# Mutations in a minibinder modelled against a cysteine desulfurase

The target is a cysteine desulfurase from Mesangiospermae.

Target sequence: MEVNGHKLVYLDNGATSQKPAAVIEALKNYYEAYNANVHRGIHFLSAKATDEYELARRKVATFINAKESGEIVFTRNATEAINLVANSWGLSNLEAGDEIILTVAEHHSAIVPWQLVAQKTGAQLKFVSLTKDEVPDTGALLDMLSRKTKLVVVHHVSNVLASTLPIHDIVHSAHAVGAKVLVDACQSVPHMAVDVQSLGADFLVASSHKMCGPTGVGFLYGKEELLYSMPPFLGGGEMISDVYLDHSTYANPPSRFEAGTPAIG

Starting binder sequence: QSSDFEGYSPEEIEQMIFPVLLYIFVQALETGDQRYWDFYAAVEANAGDPEAVQRISDEYVVFEEEEERRRQ

Predicted starting complex, target first:
């Protein structure tokens, strides 16, 4: 099986992106350096990260106390993770008159996907204001919950507002009305212990809060039963080869949702 | 060495760097050690400069080998 970035990238006529000899030479150098106890360079790290990809998934699951490693979906950033939930779960589970509760303090990457979902489904966004102390009004959030509420989208920690939201209480109250909770943990997971089973979050997204470039790393945590119920999502309308889609189009999570992530290997 | 990235598209370079960022990210989470986050930030900030990424990756490998020995 050929697994490299050449099959997953959109190619144009600009560069000599198809130089198999250079790729083969890089792989050869990796094996020689690794076997000679020489641990250097980006090619070595890339190959090592490729070999340990599923171990990384287990480590993240353990780190946040997820029940199964299959509850972790790697993405390029938290925006991709939120868009995955919005386009797979959101479009499948929301209809006209349903409500999505957010706070006014959510990152734009957590708001925009749900605005688009609301436009497509007829669901309505409701926004919780700040208190006089300029933190989200959790009491107002809880009062806003109703049987129409299907999703609550909230940050865990905001360094800008110096706020930490009471996720456990929000989840408890949301679940009492049948709503799911998506937690933006981008400013908590890198800096503190986060236990998804204790919080009860249905979805949690994370990435480095210091990511400033076009590349990055993030992940989606989703409860196993939720991920299994979600249809596949193929970002941007790009088509994967029918041969490969026939093998993995309806793969179990997390593979079902990682088709748009750079290939390993 | 300076030609390791010559002939690769930006997308192909991204494909090589993403696994490196993922690997460092997981190590940073597990250890809670700011030095791993510093390496992550350095690679991410220099993703468009293959020579810089190569130098940072070389430094990381040495650093990680030292830390791995200390943890055992």

All structures and outcomes here are computed, with each effect judged from the predicted interface and nothing measured in a laboratory.

## 1. Q15H and Q54L

The design carrying Q15H and Q54L scores level with the starting sequence, which remains the incumbent. In the binder's first helix, His15 only grazes target Pro262, against which the glutamine rested. In its third helix, Leu54 trades contact with target Gly41 for His39 and Ile42. The gains and losses may offset each other.

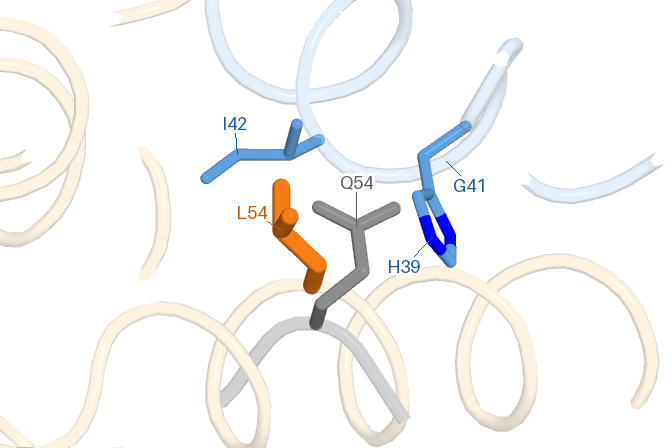
Q54L beside target His39, Gly41 and Ile42, with the old side chain gray, the new one orange and target residues blue. Only one of the repeated predictions is pictured each time, with dashes for its possible hydrogen bonds; the text follows the consensus of the predictions, so the two can differ.

## 2. F18Y and Q54D

Together, F18Y and Q54D are predicted to improve binding, and this design becomes the incumbent. Binder Tyr18 keeps the phenylalanine's contacts with target Thr75, Arg76, Val217 and Pro262 and adds a hydrogen bond to the Thr75 backbone. Binder Asp54 forms a salt bridge with target Arg40 and hydrogen bonds to the backbone of Gly41 and Ile42. Both mutations supply polar partners to target loops or strand backbone, so either could contribute.

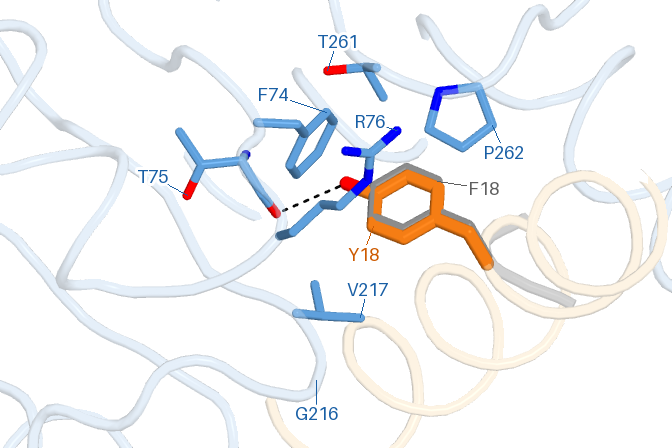
F18Y near target Thr75, Arg76, Val217 and Pro262, with the old binder superimposed on the new pose.

## 3. L29R and Y40Q

The calculation strongly disfavors L29R with Y40Q. Binder Arg29 still touches target Phe63 and bonds to the backbone of Val189 and Met192, but it brings a charge into largely nonpolar surroundings. In the binder's second helix, Gln40 retains the hydrogen bond to target Ser208 while losing the tyrosine's packing and backbone bond with Val217. Either change could be costly.

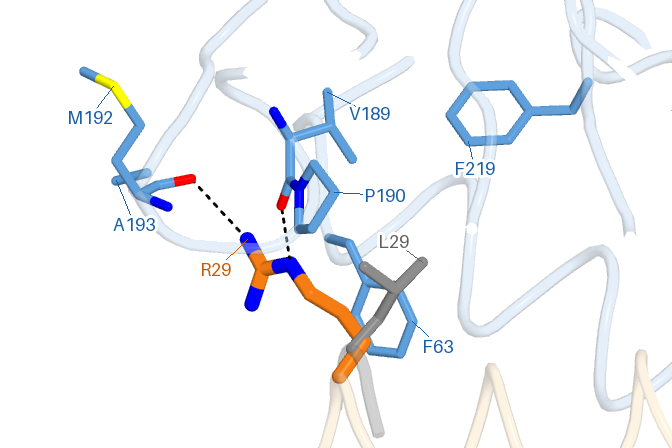
L29R among target Phe63, Val189, Pro190 and Met192.

## 4. L22I and L29I

With L22I and L29I, the score is essentially unchanged and the incumbent stays. Binder Ile22 meets target Tyr53, Phe74 and Val217, and binder Ile29 meets target Phe63, just as the leucines do. These sites appear to accept a differently branched hydrophobic side chain of the same size.

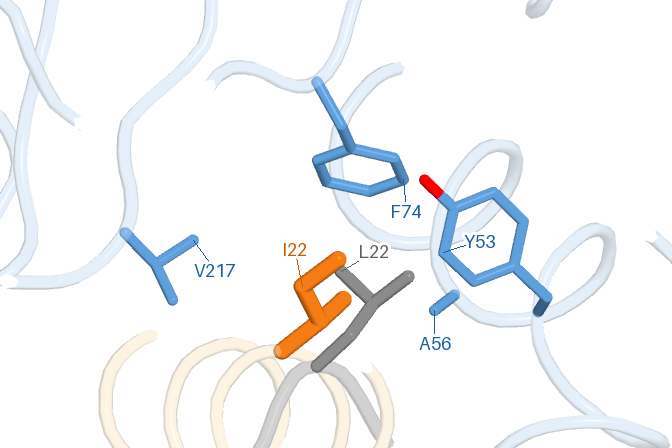
L22I beside target Tyr53, Phe74 and Val217.

## 5. Y18F and F39V

Combining Y18F with F39V gives a design that is inferior by the score. Binder Phe18 preserves the ring's packing and also reaches target Thr261, but without a hydroxyl it cannot bond to the Thr75 backbone. Binder residue 39 has no stable target contact in either form. The missing hydrogen bond is the more direct explanation, although an indirect effect of the valine is possible.

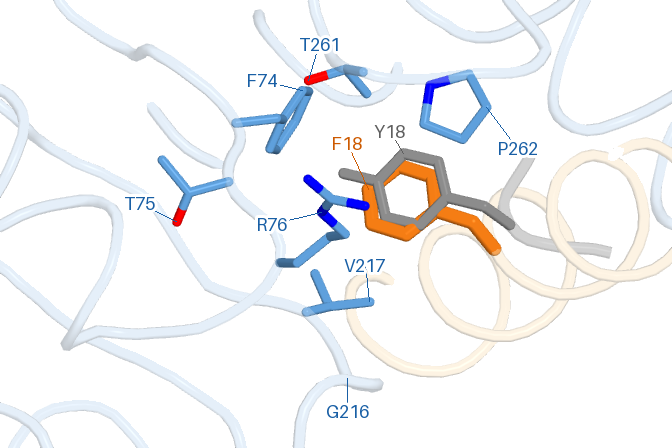
Y18F near target Thr75, Arg76, Val217 and Thr261.

## 6. F39L and E44I

F39L and E44I, both in the second helix, are expected to hurt binding considerably. Binder residue 39 again makes no lasting target contact. Binder Ile44 settles against target Thr215, where the glutamate only brushed Ser208, Thr215 and Gly216. The pose moves, and binder Glu14 and Gln27 lose their bonds to target Arg76 and Lys59, respectively. These contacts do not clearly explain so large a drop.

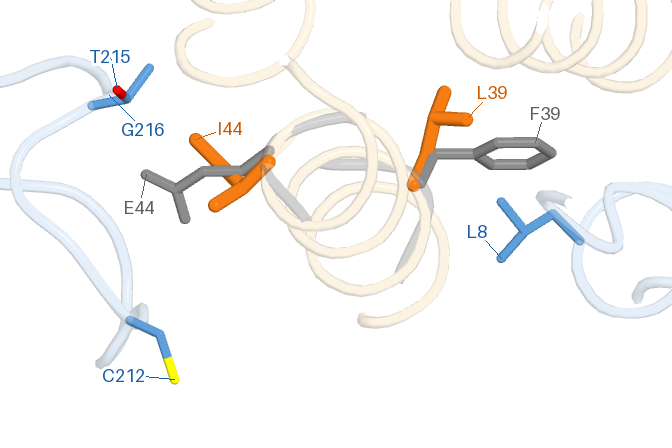
E44I and F39L with target Thr215 and Gly216, the old binder overlaid on the new pose.

## 7. L29V and V53Y

The design with L29V and V53Y scores far below the incumbent. Binder Val29 still touches target Phe63, and binder Tyr53 still touches target Ile42, though the pose shifts and binder Val61 leaves target Leu45. Valine may be too short for its site, or tyrosine too bulky for its own; the contacts do not settle which.

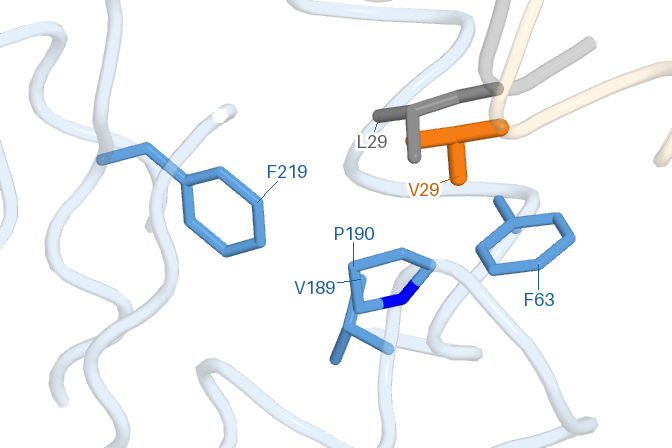
L29V beside target Phe63, Val189, Pro190 and Phe219.

## 8. E14D and E30D

E14D and E30D are neither favored nor disfavored, so neither is retained. The shorter acids in the first helix preserve both salt bridges: binder Asp14 with target Arg76, and binder Asp30 with target Lys59. Asp14 also gains a hydrogen bond to target Thr215, without evident benefit.

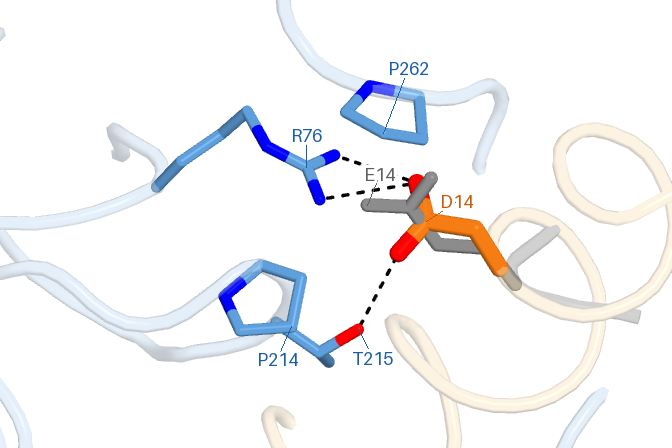
E14D near target Arg76 and Thr215.

## 9. Y8R and I56L

The calculation rates Y8R with I56L about equal to the incumbent, which is kept. Arg8, in a binder loop, skims target His43, where the tyrosine had no consistent contact. Binder residue 56 has no persistent target partner as either isoleucine or leucine. Both mutations are peripheral, which may explain their negligible effect.

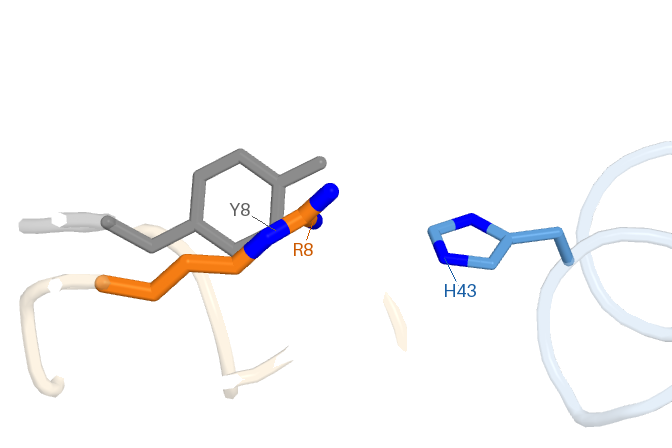
Y8R beside target His43.

## 10. D4S and P19N

D4S with P19N is superior by the score and becomes the incumbent. In the binder's opening loop, Ser4 gives up the aspartate's salt bridge with target Arg40 and makes a backbone hydrogen bond to His43. Binder Asn19 keeps the proline's contact with target Ser46 and adds hydrogen bonds to Ser46 and Thr50. An amide suits these hydroxyls, and removing proline may also relax the first helix, but neither mutation is tested alone. The gain comes even though binder Glu14 loses its salt bridge with target Arg76.

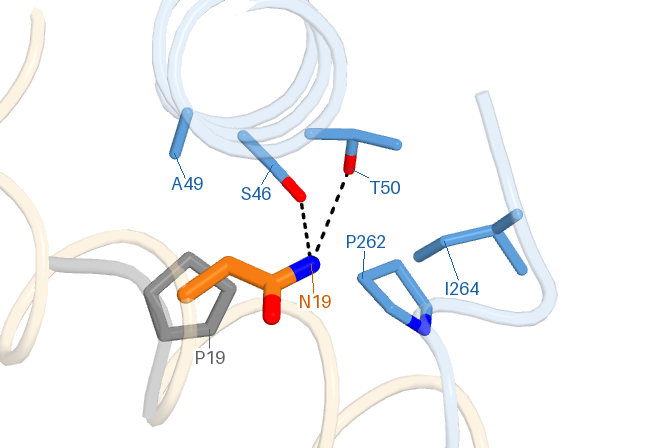
P19N near target Ser46, Ala49 and Thr50.

## 11. L22A and D54S

Introducing L22A and D54S is predicted to impair binding. Binder Ala22 reaches only target Val217, losing the leucine's contacts with Tyr53 and Phe74. Binder Ser54 still touches target Ile42 but lacks the aspartate's hydrogen bond to its backbone. An underfilled hydrophobic site and a missing polar anchor are both plausible causes.

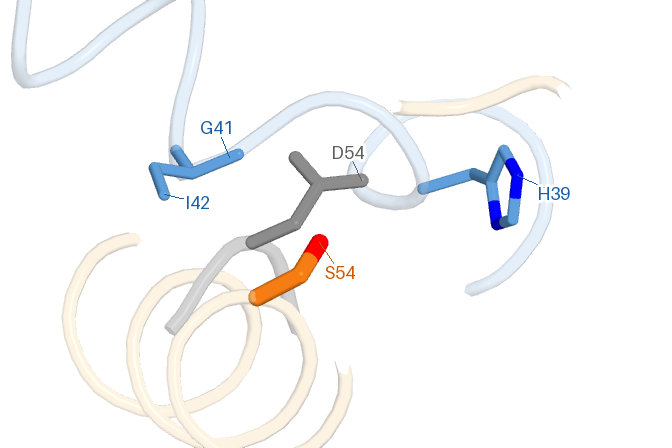
D54S beside target His39, Gly41 and Ile42.

## 12. Q15I and Y60R

Q15I paired with Y60R is markedly inferior by the score. Binder Ile15 maintains contact with target Pro262, whereas binder Arg60, in the third helix, loses the tyrosine's packing against target Leu45 and finds no steady partner. A charged side chain is probably a poor substitute for that ring, but the binder adopts a different pose altogether, which makes attribution uncertain.

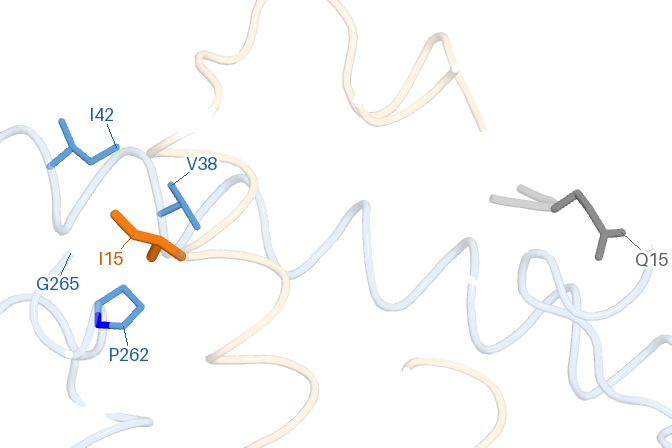
Q15I near target Val38, Ile42 and Pro262, with the old binder superimposed on the new pose.

## 13. M16L and Q27R

No appreciable change in binding is predicted for M16L and Q27R, and the incumbent stands. Binder Leu16 holds the methionine's contacts with target Ile42 and His43 but not Ser46. Binder Arg27 replaces a hydrogen bond to target Lys59 with a nearby like charge. The mobility of these long side chains may soften the repulsion.

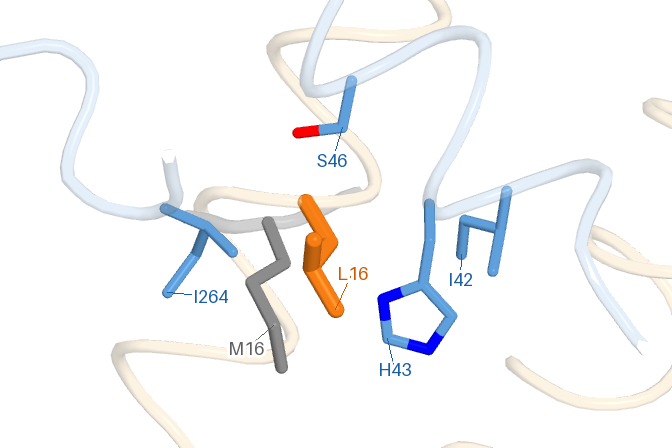
M16L among target Ile42, His43 and Ser46.

## 14. F39V and D58E

F39V with D58E scores on a par with the incumbent and is not carried forward. Binder Val39 again has no stable target contact. Binder Glu58 exchanges the aspartate's bond to the target Arg40 backbone for hydrogen bonds to Tyr30 and His39, apparently an even trade. Tolerance of F39V here suggests, without proving, that Y18F accounts for the decline in design 5.

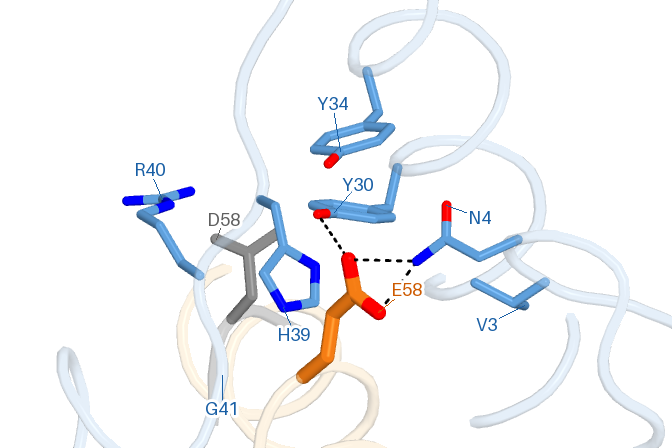
D58E near target Tyr30, Tyr34, His39 and Arg40.

## 15. Q27S and E30W

Q27S and E30W are expected neither to help nor to hurt, leaving the incumbent in place. Binder Ser27 loses the hydrogen bond to target Lys59. Binder Trp30 gives up the salt bridge to that lysine but lies against it and target Thr62. Either the polar bonds contribute little or the ring's packing compensates for them.

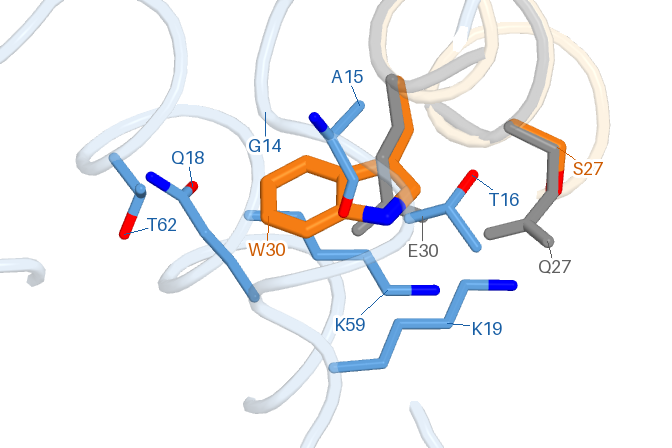
E30W and Q27S with target Lys59 and Thr62, the old binder overlaid on the new pose.

## 16. I56F and S57M

The calculation disfavors I56F with S57M. Binder Phe56 makes no sustained target contact, and binder Met57 touches the same target residues as the serine: Gly41, Ile42 and Leu45. Elsewhere, binder Met16 loses target Ile42, and binder Asn19 loses its packing and hydrogen bond with target Ser46. Added bulk in the third helix may disturb how the first helix sits.

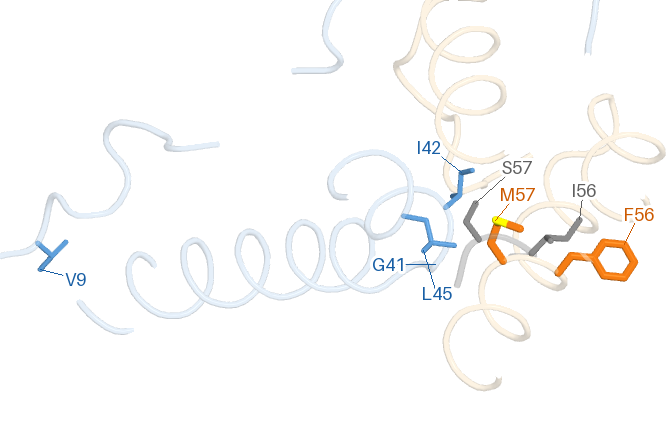
S57M and I56F with target Gly41, Ile42 and Leu45.

## The final binder and what the predictions favor

The best overall is design 10, which carries D4S, F18Y, P19N and Q54D. It scores far above the starting sequence, and its interface is predicted with confidence.

Final binder sequence: QSSSFEGYSPEEIEQMIYNVLLYIFVQALETGDQRYWDFYAAVEANAGDPEAVDRISDEYVVFEEEEERRRQ

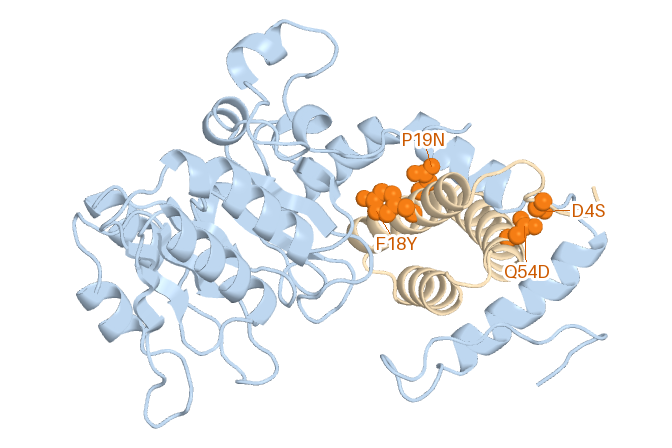
The final complex, with the target pale blue, the binder pale orange and side chains that differ from the start shown as orange spheres.

The predictions favor a hydrophobic face on the binder's first helix. Binder Leu22, Phe25, Val26 and Leu29 cover a target surface that includes Tyr53, Phe63, Phe74, Val217 and Phe219, with leucine or isoleucine acceptable at positions 22 and 29. Beside this face, the calculation prefers precisely placed polar groups: binder Tyr18 for the target Thr75 backbone, and binder Asn19 for target Ser46 and Thr50. Binder Tyr40 adds both packing and hydrogen bonds at target Ser208 and Val217.

Along target Arg40 to Leu45, the favored binder has Asp54 bonding to the backbone, a small Ser57, and nonpolar packing from Val53, Tyr60 and Val61, with Ser4 reaching target His43. Binder positions 27 and 30, facing target Lys59, appear permissive.

The predictions argue against shrinking binder positions 22 or 29, placing arginine at 29 or 60, removing the tyrosines at 18 or 40, combining F39L with E44I, or adding bulk at 53, 56 and 57. Because every mutation is tested in a pair, these preferences for single positions remain inferences.